The target was the DNA binding domain of an excisionase family protein from Meiothermus granaticius.

Target sequence: MQTSMVNGGAASAERESKAKLAYSVEEFAQAVGLSRNHAYALVRGGIVKAVRAGSRWVIPIKAVECWLEDKDDCAGRNR

Starting antibody Fv, with VH and VL each numbered sequentially: VH: QVQLVQSGAEVKKPGSSVKVSCKASGYTFTSRRINWVRQAPGQGLEWMGEIRPKRDKTYYNEKFKAKATITADKSTSTAYMELSSLRSEDTAVYYCARDDHIFRGVLEYWGQGTTVTVSS VL: DIQMTQSPSSLSASVGDRVTITCRASQDINGMFNWYQQKPGKAPKLLIYYADLLESGVPSRFSGSGSGTDFTFTISSLQPEDIATYFCQQGSNRPGTFGGGTKVEIK

In silico complex, binder last:
Amino acid sequence: MQTSMVNGGAASAERESKAKLAYSVEEFAQAVGLSRNHAYALVRGGIVKAVRAGSRWVIPIKAVECWLEDKDDCAGRNR
Amino acid sequence: QVQLVQSGAEVKKPGSSVKVSCKASGYTFTSRRINWVRQAPGQGLEWMGEIRPKRDKTYYNEKFKAKATITADKSTSTAYMELSSLRSEDTAVYYCARDDHIFRGVLEYWGQGTTVTVSS
Amino acid sequence: DIQMTQSPSSLSASVGDRVTITCRASQDINGMFNWYQQKPGKAPKLLIYYADLLESGVPSRFSGSGSGTDFTFTISSLQPEDIATYFCQQGSNRPGTFGGGTKVEIK
């Protein structure tokens, strides 16, 4: 199945497929043009919903789009 | 440079209404929320509500839902708060504040405040 | 609504002293926890956001820490210009709520 179409607020800078579902914190920082430290602060602060995978954060691309589009309910309990 | 400039002080009689303005400049007005915060004399800060001008969507603190009406005019980049049925306890300084560019829920830029005095 | 219990309500300290102010939230909050300074007749000014991030232009003697329900604001070396009332604020849940404030004075 081909999913080459661009969607969402962050999609102008990248073409997402169904195979890529999430960013690492470093990928998130690069995708939105923030420093690593600011990206970690956003994730730690729950500005976007994120999930722990072992010792690493995983930020769903849909959560980044929610945040960029300033939608309600984009915040997470990231601890 | 981001600025929020509020309308001047008001002296009002009980039972009247007042409309406070907050003119925004130095950023895209529809890109951020405008919050209203009140401070009664000698007291702390209370969040009253917010507006998202892009969608003309408001959210109110339940305490103030019957007192305040928050609106925005995108063509003039101005937010408004109207207080109805004024009573002496509505005497306060009213601030508008914009959230941070990236860190939502953070009130980074504040207007200078508008003093509303309700007396007979 | 999340209640913010700020302490102390006032304090008096000498120039150069370390000053510590605390806030406790009535339930766990995400890191949307901020500190403001307010001088008489002026609007509040953001100092610390998201618990420990320093706002641009704010002197490094100001710092914040904490997580969950317990948050701390510190002035490492009190200066005369730091006379003000300090407020904590949570922005995680509507309505955003402020602590009752701490009035800081110089002896």

All the structures and effects on binding described here came from computation, and none from experiment.

The first mutant combined VH Arg52Trp in CDR-H2 with VH Ile102Val and Arg104Glu in CDR-H3. By the model's reckoning, it was a weaker binder than the starting design, which remained the current lead. Neither could be placed reliably on the target, so no contacts explained the difference.

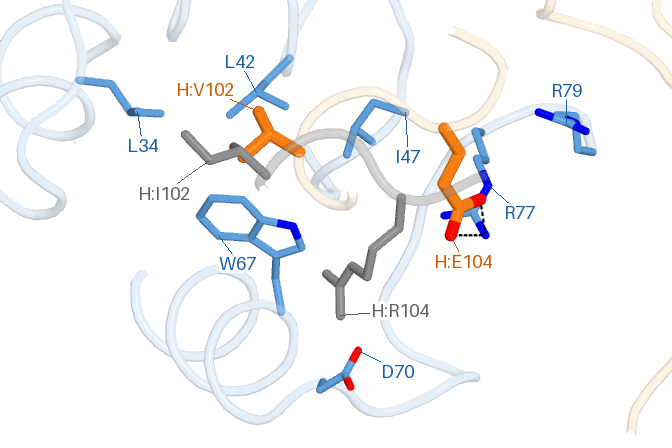
VH Arg104Glu and Ile102Val, with old side chains in gray, new ones in orange, and target residues including Ile47, Trp67 and Asp70 in blue. These views use one predicted model apiece and draw its polar contacts as dashes; some don't hold up in repeat predictions, and the text doesn't count them.

Next came VH Ile102Leu and Arg104Thr, with VL Asn30Asp in CDR-L1. What they did, basically, was reduce predicted binding. Like the first set, they made the antibody more negative, but without a trustworthy pose charge was only a guess at the cause.

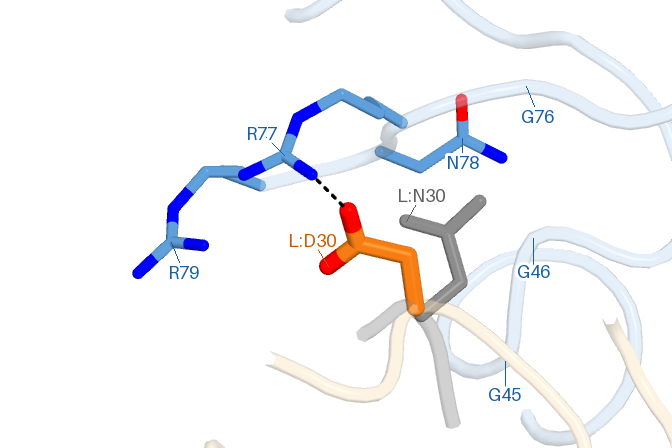
VL Asn30Asp with target Gly45, Gly46 and Gly76 through Arg79.

VH Ile102Leu was then combined with VL Asn30Gly and, in CDR-L2, VL Tyr50Phe. Predicted affinity came out about flat. The binding mode was still uncertain, and the starting design stayed in place.

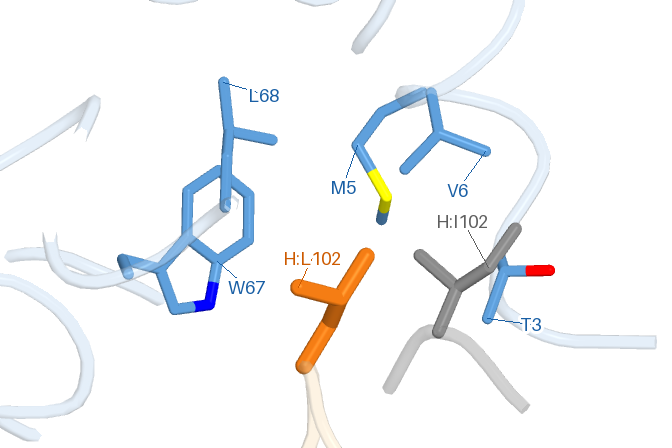
VH Ile102Leu with target Met5, Trp67 and Leu68, the old binder overlaid on the new pose.

The mutant with VL Asp28Tyr and Asn30Thr in CDR-L1 and Tyr49Ser in the VL framework was, in the model's estimation, weaker than the current lead. It too lacked a dependable pose to interpret, and it was dropped.

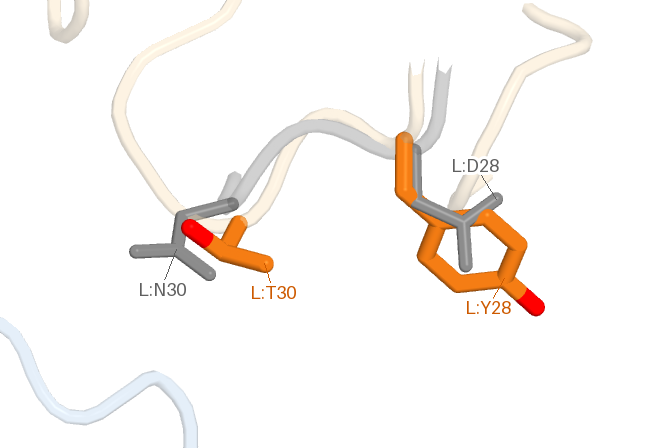
VL Asn30Thr and Asp28Tyr, the old binder overlaid on the new pose, with no target residue near enough to draw.

Pairing VH Ile102Leu with VL Leu53Phe in CDR-L2 boosted predicted binding greatly, and this mutant became the current lead. A defined complex now emerged. VH Leu102 lay against target Trp67 and Leu68, its backbone hydrogen bonding to Trp67, while VL Phe53 covered target Asn37, His38 and Ala41. Two nonpolar side chains seated on separate helical stretches plausibly fixed the antibody's orientation. Neither could take sole credit, although the leucine had already appeared twice, in other company, without a gain.

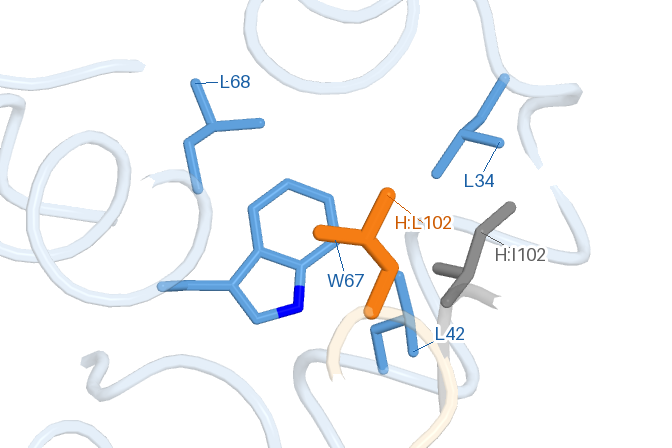
VH Ile102Leu with target Leu34, Leu42, Trp67 and Leu68.

With VH Arg104Lys and VL Phe33Leu, computed affinity registered as essentially level, and neither was kept. The lysine rested against target Ile47 as the arginine had, and VL position 33, in CDR-L1, made no lasting target contact with either side chain.

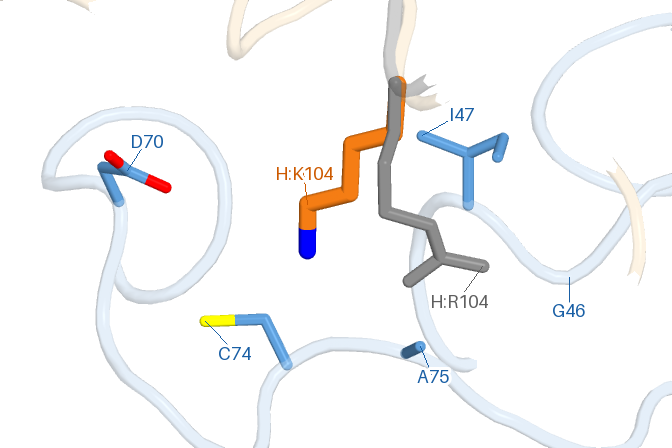
VH Arg104Lys with target Gly46, Ile47 and Asp70.

The CDR-H2 mutant VH Arg52Lys with Arg55Tyr was, by the model's account, a stronger binder, and it took over as the current lead. VH Lys52 kept the arginine's salt bridges to target Asp70 and Asp72 and added a hydrogen bond to the Asp70 backbone. VH Tyr55 retained a hydrogen bond to the backbone of target Glu69 but gave up contacts with Asp70 and Lys71. The lysine may have fitted this acidic loop better, or removing a positive charge beside target Lys71 may have helped; the two were not separated.

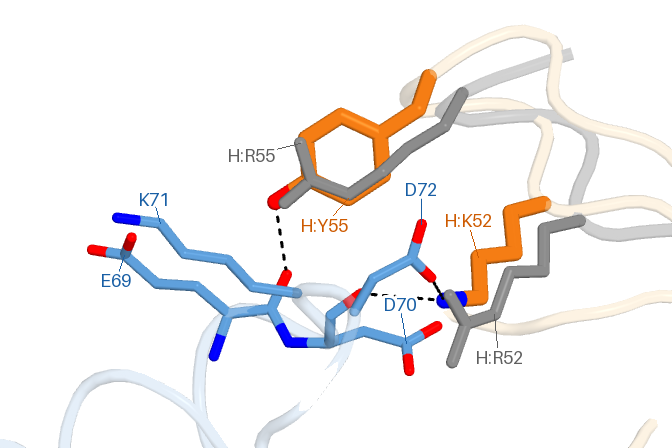
VH Arg52Lys and Arg55Tyr with target Glu69, Asp70, Lys71 and Asp72.

What VH Leu102Glu and VL Phe53Asn did was cut predicted binding sharply, and they were discarded. The leucine's contacts with target Trp67 and Leu68 and the ring's with Asn37, His38 and Ala41 gave way to a complex the model could no longer define. Putting a carboxylate and a small amide where nonpolar groups had packed probably removed the anchoring.

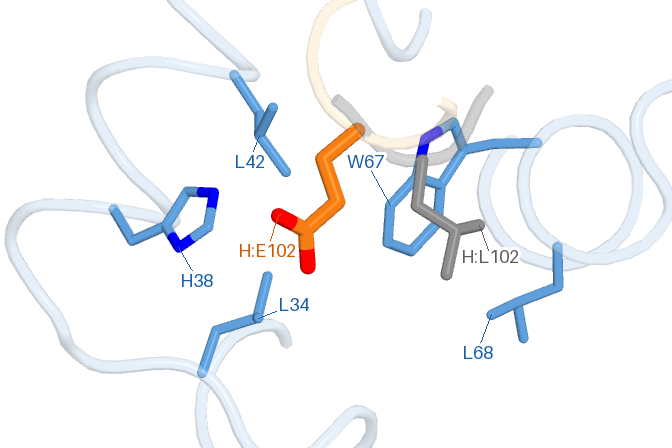
VH Leu102Glu with target Leu34, His38, Leu42, Trp67 and Leu68.

Another mutant carried VH Asp99Glu and His101Lys in CDR-H3 and VL Arg94Lys in CDR-L3. Its predicted affinity read about the same, so the current lead stood. VH 99 and VL 94 had no persistent target contact before or after. VH His101 had touched target Asp70 and hydrogen bonded to the backbones of Trp67 and Leu68, whereas lysine kept only the Leu68 bond. Gains elsewhere, including a salt bridge from VH Lys57 to target Asp72, may have compensated.

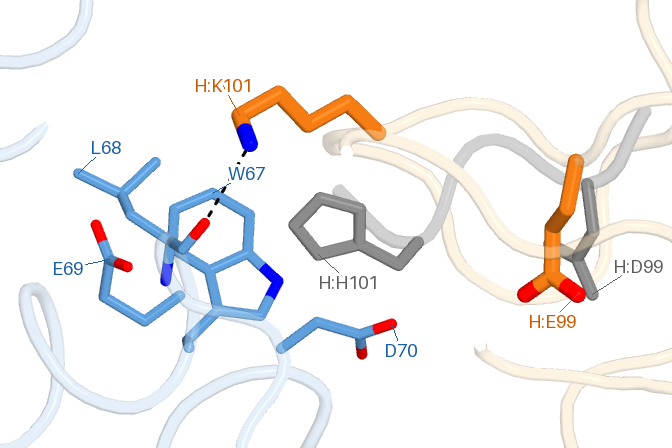
VH His101Lys and Asp99Glu with target Trp67, Leu68, Glu69 and Asp70.

VH Tyr59Asp in CDR-H2 came together with VH His101Asn and Phe103Tyr in CDR-H3. The model judged this a far weaker binder than the current lead. VH Tyr59 had hydrogen bonded to target Asp72, whereas the aspartate, a poor charge match, made no stable contact. VH Asn101 still reached target Trp67 and Asp70 but lost the bond to Leu68. VH Phe103 had nestled against target Leu34, His38 and Leu42, and tyrosine lost Leu34, perhaps because its hydroxyl suited that greasy patch badly. Any of the three could have contributed.

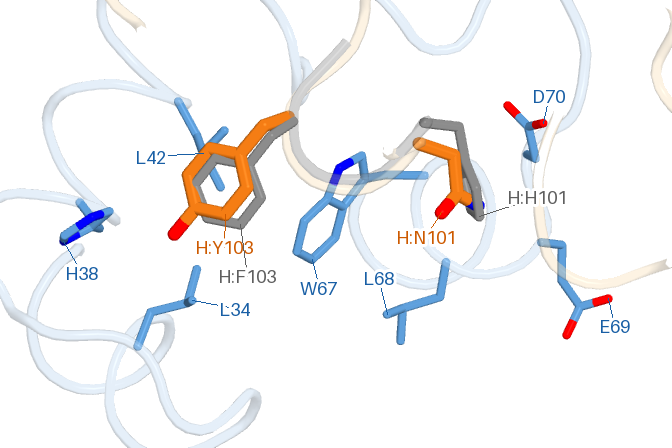
VH Phe103Tyr and His101Asn with target Leu34, His38, Leu42 and Trp67 through Asp70.

The net effect of VL Met32Tyr in CDR-L1 and VL Phe53Leu was to lower predicted binding, and both were left behind. The methionine had packed against target Gly45 and Ile47; tyrosine hydrogen bonded to both backbones but packed only against Gly45. VL Leu53 reached target His38 alone, giving up Asn37 and Ala41, while VH Phe103 and VL Tyr49 lost hold of His38. The new hydrogen bonds, here and elsewhere, apparently did not repay the loosened grip on that helix.

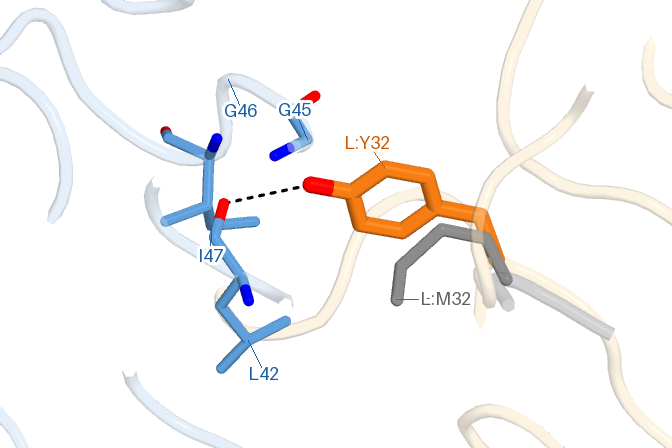
VL Met32Tyr with target Leu42, Gly45, Gly46 and Ile47, the old binder overlaid on the new pose.

For VH Lys54Arg in CDR-H2 with VL Asn30Arg and Met32Leu, computed affinity went up, and all three entered the current lead. The contacts did not readily say why. VH 54 only grazed target Glu69 either way, and VL Leu32 covered target Gly45 and Ile47 as methionine had. VL Arg30 kept the contact with target Gly45 and extended to Arg79, though this brought two positive charges together.

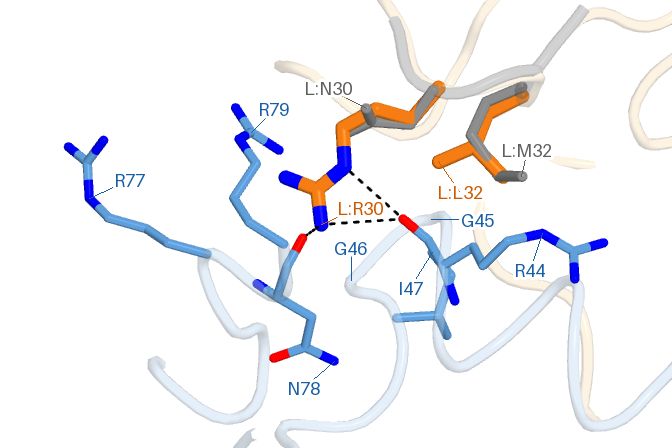
VL Asn30Arg and Met32Leu with target Arg44 through Ile47 and Arg77 through Arg79.

The mutant bearing VL Leu32Ser and Tyr50Arg was, as modelled, much weaker than the current lead. Both original side chains had leaned on target Ile47, and without them no reliable pose remained. A small hydroxyl and a charged guanidinium were presumably poor partners for that aliphatic side chain.

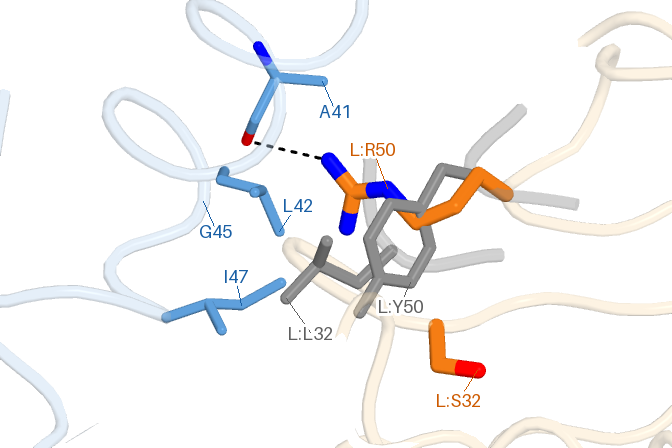
VL Tyr50Arg and Leu32Ser with target Ala41, Leu42, Gly45 and Ile47.

What VL Arg30His and Tyr49Ser amounted to was a large loss of predicted binding, leaving the current lead unchanged. The histidine stayed on target Gly45 and exchanged Arg79 for Arg44, bonding to its backbone. VL Tyr49 had packed against and hydrogen bonded to target His38; serine did neither, and VL Phe53 also slipped off target Asn37 and Ala41. This made the missing tyrosine the likelier cause, though neither mutant containing Tyr49Ser tested it alone.

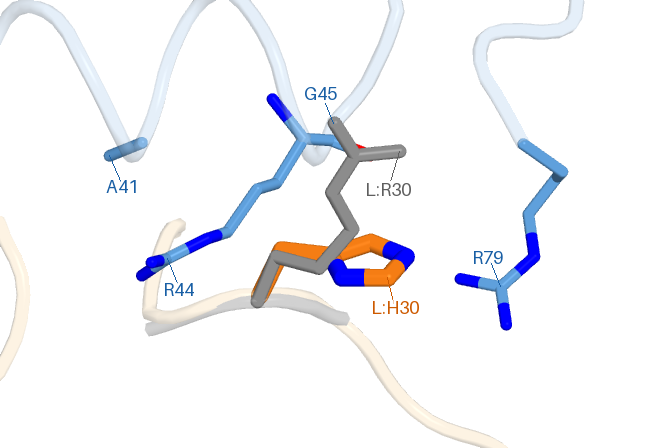
VL Arg30His with target Ala41, Arg44, Gly45 and Arg79, the old binder overlaid on the new pose.

With VH Asp99Glu and Arg104Lys, predicted affinity rose, and the pair was carried forward. VH 99 still had no steady partner on the target. By this stage VH Arg104 touched target Ile47, bonded to the Trp67 backbone and formed a salt bridge with Asp70. Lysine preserved all of that and added packing against Trp67, while VH Lys52 lost its own bridge to Asp70. That trade did not clearly explain the gain. Each mutation had earlier appeared in a neutral mutant, so the benefit may have depended on their pairing or their surroundings.

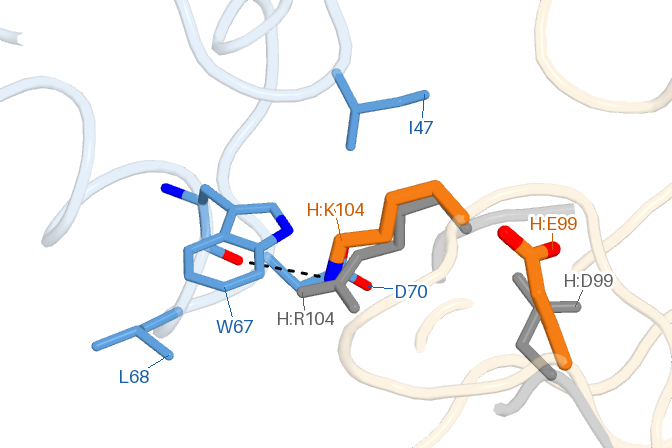
VH Arg104Lys and Asp99Glu with target Ile47, Trp67, Leu68 and Asp70.

That mutant was the best overall, with a confidently modelled interface and far stronger predicted binding than the start. It carried VH Arg52Lys, Lys54Arg, Arg55Tyr, Asp99Glu, Ile102Leu and Arg104Lys, together with VL Asn30Arg, Met32Leu and Leu53Phe.

Final design: VH: QVQLVQSGAEVKKPGSSVKVSCKASGYTFTSRRINWVRQAPGQGLEWMGEIKPRYDKTYYNEKFKAKATITADKSTSTAYMELSSLRSEDTAVYYCAREDHLFKGVLEYWGQGTTVTVSS VL: DIQMTQSPSSLSASVGDRVTITCRASQDIRGLFNWYQQKPGKAPKLLIYYADFLESGVPSRFSGSGSGTDFTFTISSLQPEDIATYFCQQGSNRPGTFGGGTKVEIK

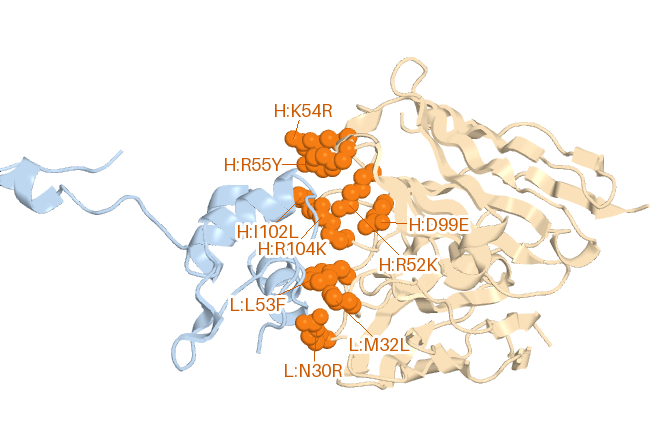
The final complex, with the target in pale blue, the binder in pale orange and side chains that differ from the start as orange spheres.

Taken together, the predictions favored a nonpolar core over the target's helices: leucine at VH 102 against target Leu34 and Trp67, and phenylalanine at VH 103 against Leu34, His38 and Leu42. Beside it, they preferred aromatic rings at VL Phe53 and framework Tyr49 around target His38, with VL Leu32 and Tyr50 covering target Ile47.

At the target's acidic loop they favored positive charges and hydrogen bond donors, with VH Arg33 and Lys104 pairing with target Asp70, and VH Lys52 and Tyr59 engaging Asp72. VH Tyr55, VH His101 and VL Arg30 added hydrogen bonds to the target's backbone. The changes to avoid, bearing in mind that all were tested in combinations, were small polar or charged residues at VH 102 and VL 32, 49, 50 and 53, an added hydroxyl at VH 103, and an acid at VH 59 facing the target's aspartates.